# Mutational analysis of a nanobody designed against a ketosteroid isomerase-like protein

The target is a ketosteroid isomerase-like protein from Actinomycetes.

Target sequence: MTSHPGDPDDEARRAIERRLDEILVAVQAVDMGRLTDFHLDSPKFSKFNDLPPWERQDFATAMRLEAEEFRSVSDIHGAFDDVKIDVFGPVAVVTAVFAFEAMAEGDRVASRTRVTAVMVDDGGDWKIAHEHLSDLPSPA

Starting nanobody, numbered sequentially along the chain: EVQLQASGGGLVQAGGSLRLSCAASRSLSNFFALGWYRQAPGKQRELVASIYSDGYTYYPDSVKGRFAISRDNAENTVYLQMNSLKPEDTAVYYCNTMVIGSIQFWGQGTQVTVSS

Predicted structure:
Amino acid sequence: MTSHPGDPDDEARRAIERRLDEILVAVQAVDMGRLTDFHLDSPKFSKFNDLPPWERQDFATAMRLEAEEFRSVSDIHGAFDDVKIDVFGPVAVVTAVFAFEAMAEGDRVASRTRVTAVMVDDGGDWKIAHEHLSDLPSPA
Amino acid sequence: EVQLQASGGGLVQAGGSLRLSCAASRSLSNFFALGWYRQAPGKQRELVASIYSDGYTYYPDSVKGRFAISRDNAENTVYLQMNSLKPEDTAVYYCNTMVIGSIQFWGQGTQVTVSS
Repeated sequence: MTSHPGDPDDEARRAIERRLDEILVAVQAVDMGRLTDFHLDSPKFSKFNDLPPWERQDFATAMRLEAEEFRSVSDIHGAFDDVKIDVFGPVAVVTAVFAFEAMAEGDRVASRTRVTAVMVDDGGDWKIAHEHLSDLPSPA
Repeated sequence: EVQLQASGGGLVQAGGSLRLSCAASRSLSNFFALGWYRQAPGKQRELVASIYSDGYTYYPDSVKGRFAISRDNAENTVYLQMNSLKPEDTAVYYCNTMVIGSIQFWGQGTQVTVSS
């Protein structure tokens, strides 16, 4: 599909790209309130995490645990690599590799995680409705 | 890097109890989660207990009601109390700390053998 200026899908894709940047800013600042605002507060929200608990998480559980995860580290640097955004009207599928570095209890740690996010257009505001995180094995 | 040292394994009769300990080289209070896993020969490593920074605990159905995880932050130690042990609980038990982004630090395993 060829993108054109003024194409609604192209506008959505650019809005989602900006949202990904906003997510990185919030993560690096440990602004969990802002990060929570980027997720759809709805019974339709769900998450599968790359750390236990392994069960499907609802909005309240996911946001609580996500905040605890990010608050357990400092000096956070993150990036989304290999980003692919596919727009289907008011829904988009985003796949990427989240590259992460931080200080955890005096150790510099780093990881790469495959992210699949389903985003929805919530009144002109693109929000995460579902995310699935899986570990990306490091090269030996 | 945090160093973890698990101990307390051994041979126990079915129906018995055992308490595993995992001592850490530094404070455990700031990790997202602490966990115990086990691995039986020919099986994949499986989570048997986790405790989170807010005090919530999780157990899979296979051990729920029989195992209890706890921590002593003053002693930098996490424990696994195992009661009503069954032969199928026989495995090498590993403790770990869990951070973010699939980052985990593992201790050496301790063998638990439950005889019938």

All structures and binding changes described here are computed predictions for each variant, not measurements.

## The CDR loops and their target contacts

The first variant combines p.Tyr52Leu in CDR2 with p.Val99Ala in CDR3. Binder Tyr52 lies against target Pro52, Pro53 and Leu65 and hydrogen-bonds to the Pro52 backbone, while binder Val99 touches target Ala104. The pair is expected to weaken binding severely, and the starting design remains the template. No reliable bound arrangement emerges. Leucine cannot make the tyrosine's hydrogen bond and alanine offers less surface than valine, but either change could be responsible.

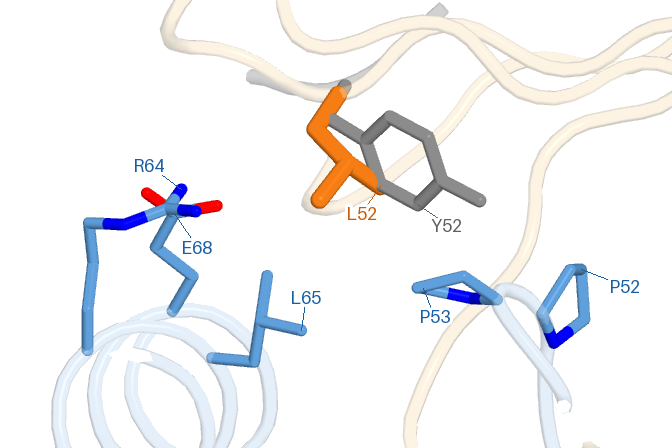
The p.Tyr52Leu site near target Pro52, Pro53 and Leu65, with the old side chain in gray, the new one in orange and target residues in blue. The close-ups each come from a single predicted structure, whose polar contacts are dashed; the description keeps to bonds found in a majority of the models.

In CDR1, p.Asn30His replaces an asparagine that touches and hydrogen-bonds to target Glu105. The binder with this mutation is predicted to be comparable to the template, which is retained. Histidine keeps both interactions, probably because it too can donate a hydrogen bond to a carboxylate.

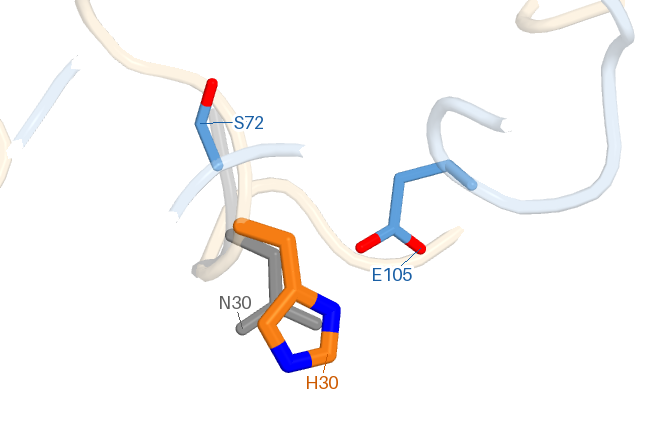
The p.Asn30His site with target Ser72 and Glu105.

Next door, p.Phe31Tyr adds a hydroxyl to a ring that also rests on target Glu105. The model says this strengthens the interface, and the variant becomes the template. Tyr31 touches the same residue, so the contacts do not explain the gain, although a more polar ring may suit the acidic neighbor.

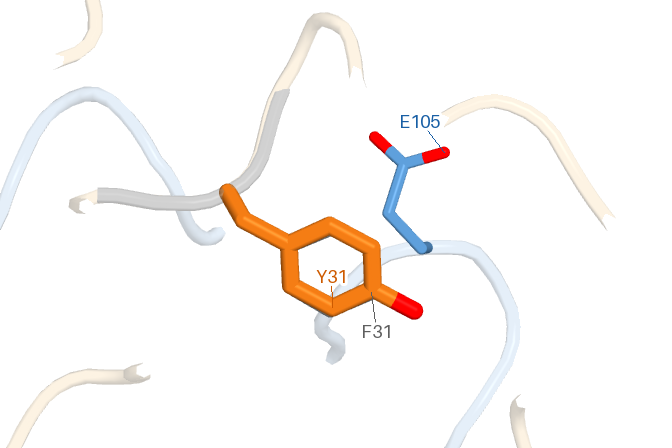
The p.Phe31Tyr site with target Glu105.

The mutations p.Phe32Ile in CDR1 and p.Ser102Lys in CDR3 are made together. Binder Phe32 covers target Leu51, Leu65, Glu68 and Glu69, while binder Ser102 hydrogen-bonds to target Asp50 and touches Asp135. Here predicted binding falls sharply, and neither mutation is kept. The complex cannot be modelled with confidence. Isoleucine may cover too little of the helix, or lysine may be too long for the serine's site despite its complementary charge.

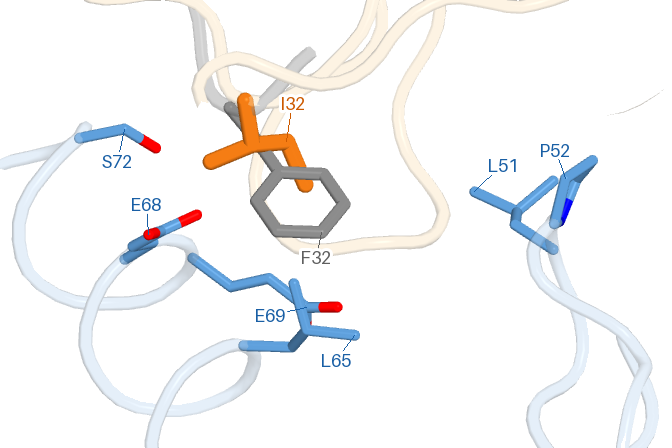
The p.Phe32Ile site with target Leu51, Leu65, Glu68 and Glu69.

In CDR3, p.Gly101His places a side chain where there was only a backbone hydrogen bond to target Ser111. The mutation is expected to improve binding and enters the template. His101 now lies against Phe98 and Phe100 on a target strand, and the binder's Val99 backbone gains a hydrogen bond to target Ser72. The bond to Ser111 is lost, as is one from binder Ser102 to target Asp50. Filling space beside the aromatic residues apparently outweighs these losses.

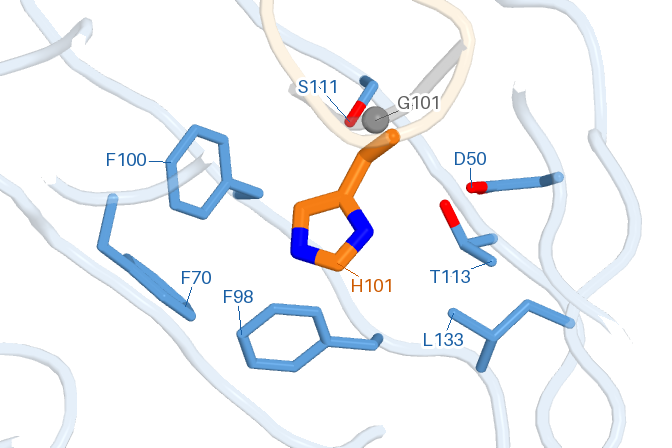
The p.Gly101His site with target Phe70, Phe98, Phe100 and Ser111.

The next variant pairs p.Asn30Tyr with p.Phe105Leu, altering the CDR1 hydrogen-bond partner of target Glu105 and a CDR3 ring that rests on target Asp107. This binder is predicted to be much weaker than the template and is set aside. Tyr30 touches Glu105 without the hydrogen bond, and binder Leu105 makes no lasting target contact. Binder Asp54 gains contact with target Glu68. A looser hold on the target's Glu105 loop and adjoining strand is plausible, but the mutations' effects cannot be separated.

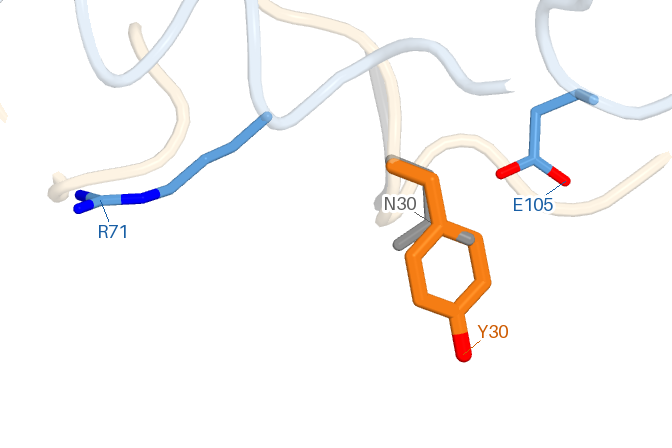
The p.Asn30Tyr site with target Arg71 and Glu105.

## CDR3 and the surfaces around the target's Leu51 loop

At the start of CDR3, p.Met98Gln puts an amide in place of a methionine that lies on target Leu51 and Pro52. The model says this greatly weakens the interface, so the template keeps methionine. Gln98 still touches Leu51 and hydrogen-bonds to the Pro52 backbone, but no longer packs against that proline. Binder Phe32 also loses Leu51, and binder Ser102 trades a bond to the target's Asp50 backbone for one to Asp135. The new hydrogen bonds seem a poor exchange for nonpolar packing.

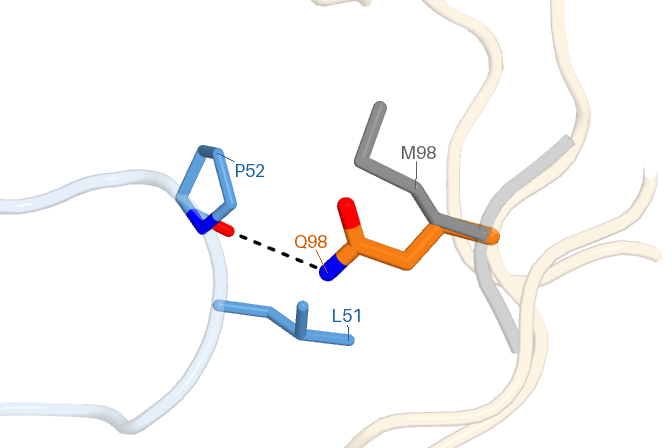
The p.Met98Gln site with target Leu51 and Pro52.

The mutations p.Leu34Val and p.His101Phe change a CDR1 residue with no persistent target contact and the histidine beside target Phe98 and Phe100. Here predicted binding rises, and both are carried forward. Val34 likewise stays clear of the target. Phe101 keeps the histidine's partners, adds target Phe70, Thr113 and Leu133, and restores the backbone hydrogen bond to Ser111. Binder Ser102 gains bonds to target Asp50 and binder Arg26 reaches target Gly106, while binder Phe32 loses target Leu51. A better match to this largely hydrophobic pocket is a likely explanation, although the contribution of Val34 is not isolated.

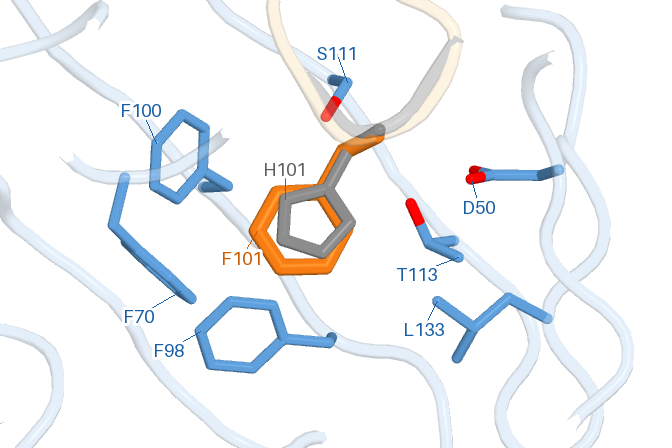
The p.His101Phe site with target Phe70, Phe98, Phe100, Thr113 and Leu133.

The mutation p.Phe32Tyr modifies the CDR1 ring that now rests on Leu65, Glu68 and Glu69 of a target helix. It is expected to leave binding essentially as is, and the template stands. Tyr32 keeps both glutamates, exchanges Leu65 for Leu51, and hydrogen-bonds to the target's Pro52 backbone. The site appears to accept either ring, with gains and losses roughly balanced.

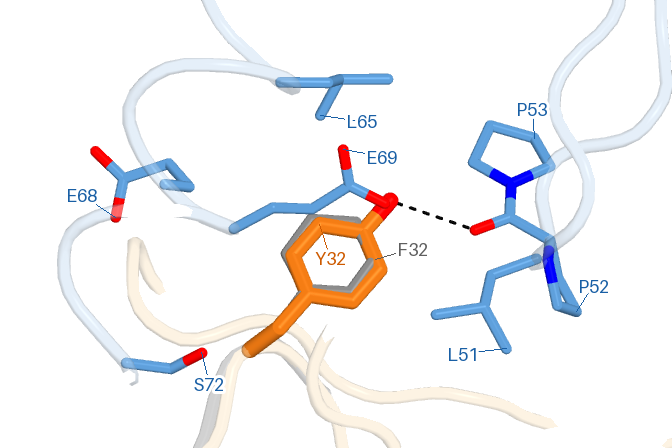
The p.Phe32Tyr site with target Leu51, Pro52, Leu65, Glu68 and Glu69.

In CDR3, p.Val99Met lengthens the side chain that touches target Ala104. The resulting binder is predicted to be far weaker than the template and is dropped. Met99 still touches Ala104, and some packing is gained elsewhere. However, binder Phe101 loses target Leu133, binder Arg26 loses Gly106, and the binder's Val2 backbone loses its hydrogen bond to Asp107. The longer chain may shift the binder away from these partners.

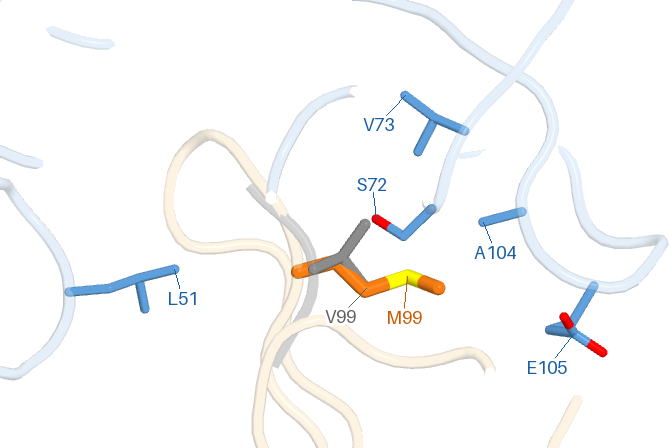
The p.Val99Met site with target Ser72, Val73, Ala104 and Glu105.

In CDR2, p.Tyr58Arg replaces a tyrosine that touches and hydrogen-bonds to target Glu55. The model says the interface stays about as strong, and the mutation is not adopted. Arg58 forms a salt bridge with Glu55 and touches target Pro53, while binder Ser102 loses its bond to the target's Asp50 backbone. The charge pair may be worth little more than the hydrogen bond it replaces.

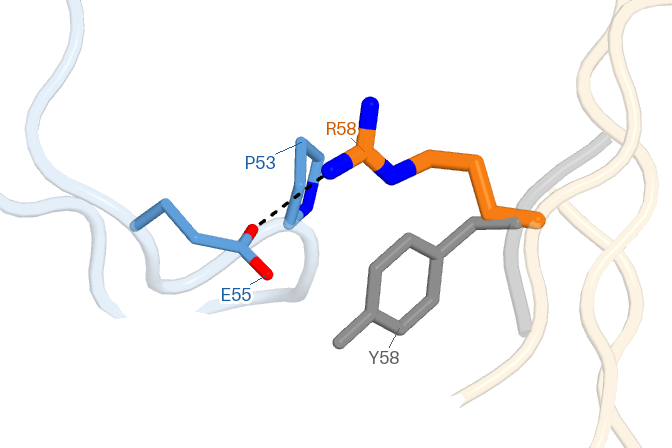
The p.Tyr58Arg site with target Pro53 and Glu55.

The mutation p.Ser102Thr adds a methyl group to the CDR3 serine that hydrogen-bonds to the side chain and backbone of target Asp50 and touches Asp135. Here predicted binding drops, so serine stays. Thr102 touches both aspartates but hydrogen-bonds only to Asp135, and the binder's N-terminus loses its backbone bonds to target Asp107. Branching probably disturbs the close fit that lets serine engage Asp50.

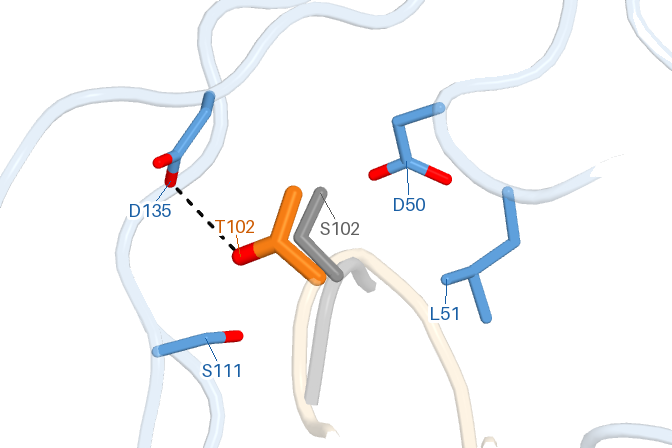
The p.Ser102Thr site with target Asp50 and Asp135.

With p.Met98Phe, a rigid ring replaces the flexible chain lying on target Leu51 and Pro52. This is expected to weaken binding, and the template is unchanged. Phe98 keeps both contacts, but binder Val99 loses target Ala104, and the backbone hydrogen bond of binder Phe101 moves from target Ser111 to Glu69. Nonpolar character alone seems insufficient, perhaps because the ring displaces the rest of CDR3. The penalty is nevertheless smaller than with glutamine.

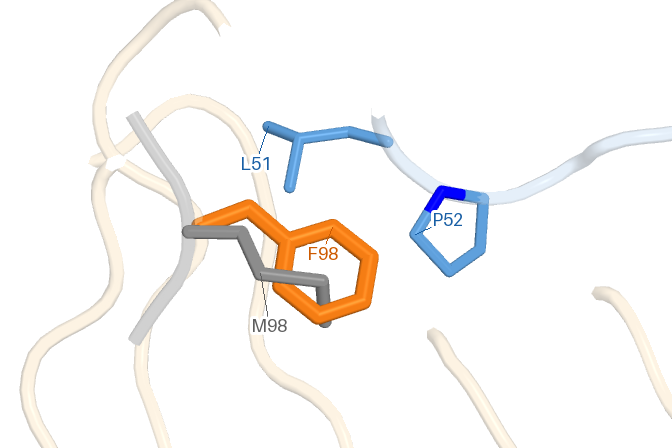
The p.Met98Phe site with target Leu51 and Pro52.

## CDR1 and CDR3 against the target's helix, loops and strands

In CDR1, p.Phe32Pro removes the aromatic ring from target Leu65, Glu68 and Glu69. The proline binder is predicted to be weaker than the template and is not kept. Pro32 touches both glutamates and target Ser72 but misses Leu65, and binder Arg26 loses its packing on target Glu105 and Gly106. Phenylalanine and tyrosine each reach a target leucine, so proline may simply be too short, and it may also reshape CDR1.

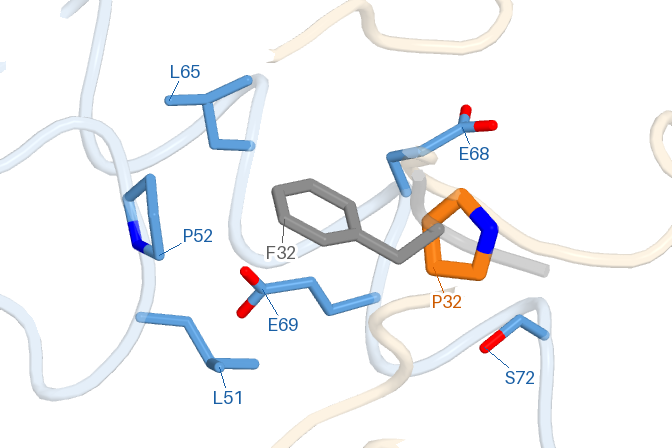
The p.Phe32Pro site with target Leu65, Glu68, Glu69 and Ser72.

The combination of p.Asn30Ser and p.Met98Gln alters the binder's partners for target Glu105 and for target Leu51 and Pro52, respectively. The model says it weakens the interface markedly, and both mutations are discarded. Ser30 preserves the asparagine's interactions. Gln98 again trades packing on Pro52 for a hydrogen bond to its backbone, and binder Phe101 loses its bond to target Ser111. Because glutamine alone carried a large penalty in an earlier template, it is the likelier cause.

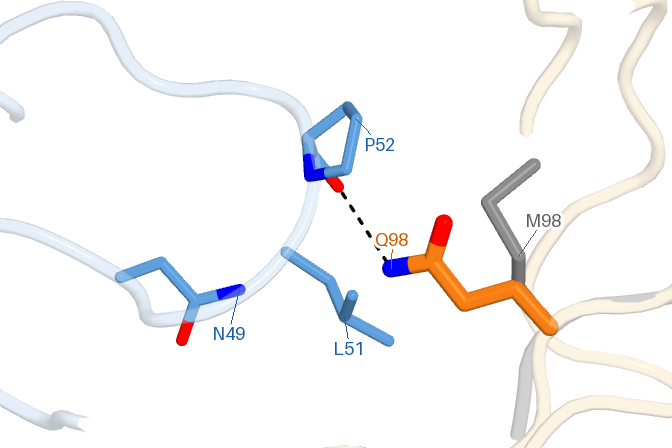
The p.Met98Gln site with target Asn49, Leu51 and Pro52.

Another variant joins p.Asn30His with p.Asp54Glu in CDR2. Binder Asn30 hydrogen-bonds to target Glu105, whereas binder Asp54 only grazes target Arg64 in this template. Here predicted binding holds steady, and the template is retained. His30 touches Glu105, this time without a hydrogen bond, and Glu54 lies against the similarly charged target Glu68. Neither the missing bond nor the possible repulsion has an evident net cost, which suggests some tolerance at these positions.

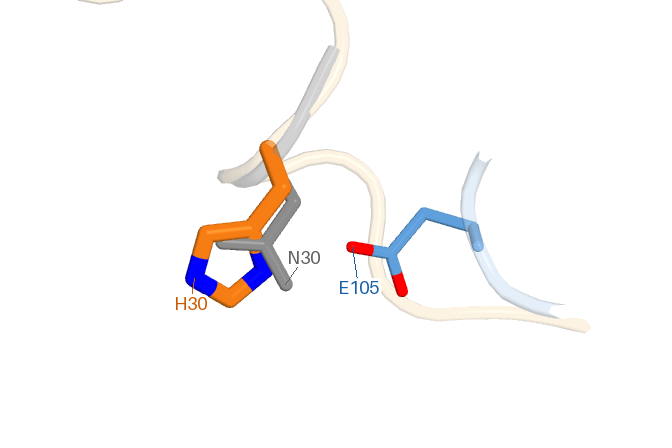
The p.Asn30His site with target Glu105.

In CDR3, p.Ile103Thr shortens a side chain that spans target Phe100, Val109, Ala110 and Ser111. The mutation is expected to weaken binding greatly and is rejected. Of those partners, Thr103 retains only Val109, and binder Arg26 loses its packing on target Glu105 and Gly106. The smaller, more polar residue probably leaves this mostly nonpolar strand surface poorly covered.

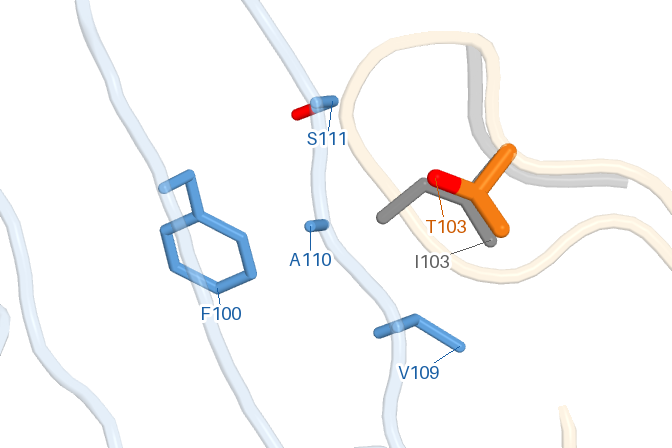
The p.Ile103Thr site with target Phe100, Val109, Ala110 and Ser111.

The mutation p.Met98Pro substitutes a short, cyclic residue for the methionine on target Leu51 and Pro52. This binder is predicted to be much weaker than the template, which again stands. Pro98 touches only Leu51, and the binder's N-terminus gives up its bonds to target Asp107 as Glu1 turns to target Glu105. Like glutamine, proline fails to pack on Pro52, which may explain why both fare worse than phenylalanine. It may also constrain the base of CDR3.

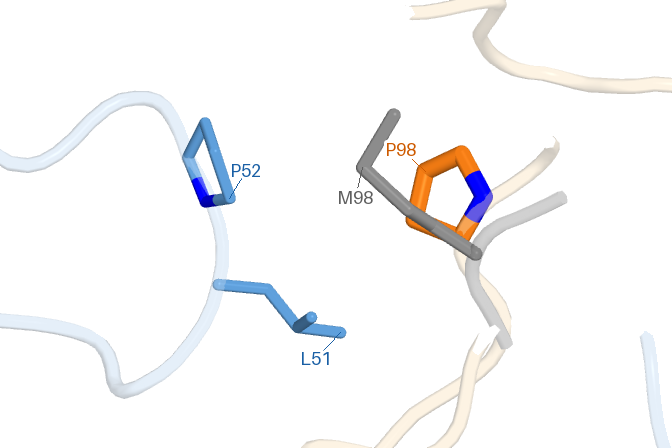
The p.Met98Pro site with target Leu51 and Pro52.

## The complex as a whole

The best design carries p.Phe31Tyr, p.Leu34Val and p.Gly101Phe, the last reached by way of histidine. It is predicted to bind far better than the starting nanobody, with a confidently modelled interface.

Final sequence: EVQLQASGGGLVQAGGSLRLSCAASRSLSNYFAVGWYRQAPGKQRELVASIYSDGYTYYPDSVKGRFAISRDNAENTVYLQMNSLKPEDTAVYYCNTMVIFSIQFWGQGTQVTVSS

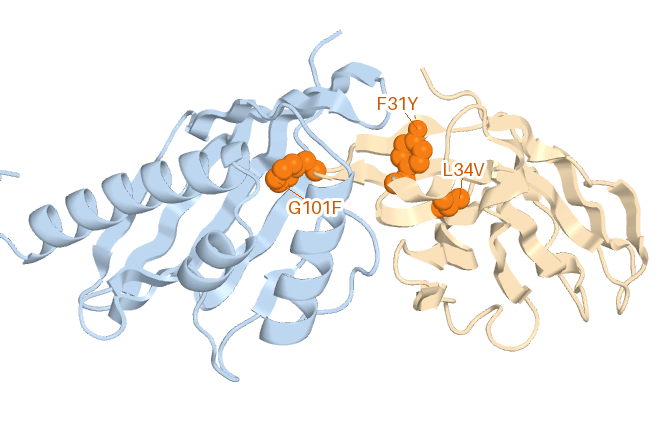
The final complex, with the target in pale blue, the binder in pale orange and the side chains that differ from the start as orange spheres.

The predictions favor an interface carried mainly by closely fitted CDR3 side chains. Binder position 101 benefits from a ring, with phenylalanine in the best design filling the pocket formed by target Phe70, Phe98, Phe100, Thr113 and Leu133. Position 103 favors the nonpolar bulk of isoleucine along the target's Val109 strand, and position 98 a flexible, nonpolar methionine across target Leu51 and Pro52. Compact residues suit the intervening sites: valine at binder position 99 against target Ala104, and serine at 102 for hydrogen bonding to target Asp50.

Around this core, the predictions favor an aromatic residue at binder position 32 over the target helix and tyrosine at 31 beside target Glu105. Binder positions 30, 54 and 58 tolerate the polar replacements histidine, glutamate and arginine, respectively. Binder Tyr52 and Phe105 are prudent to keep, although each was changed only alongside another mutation. The predictions argue against polar residues at binder positions 98 and 103, proline at 32 or 98, a bulky ring at 98, and added bulk at 99 or 102, even where the substitution offers a new hydrogen bond.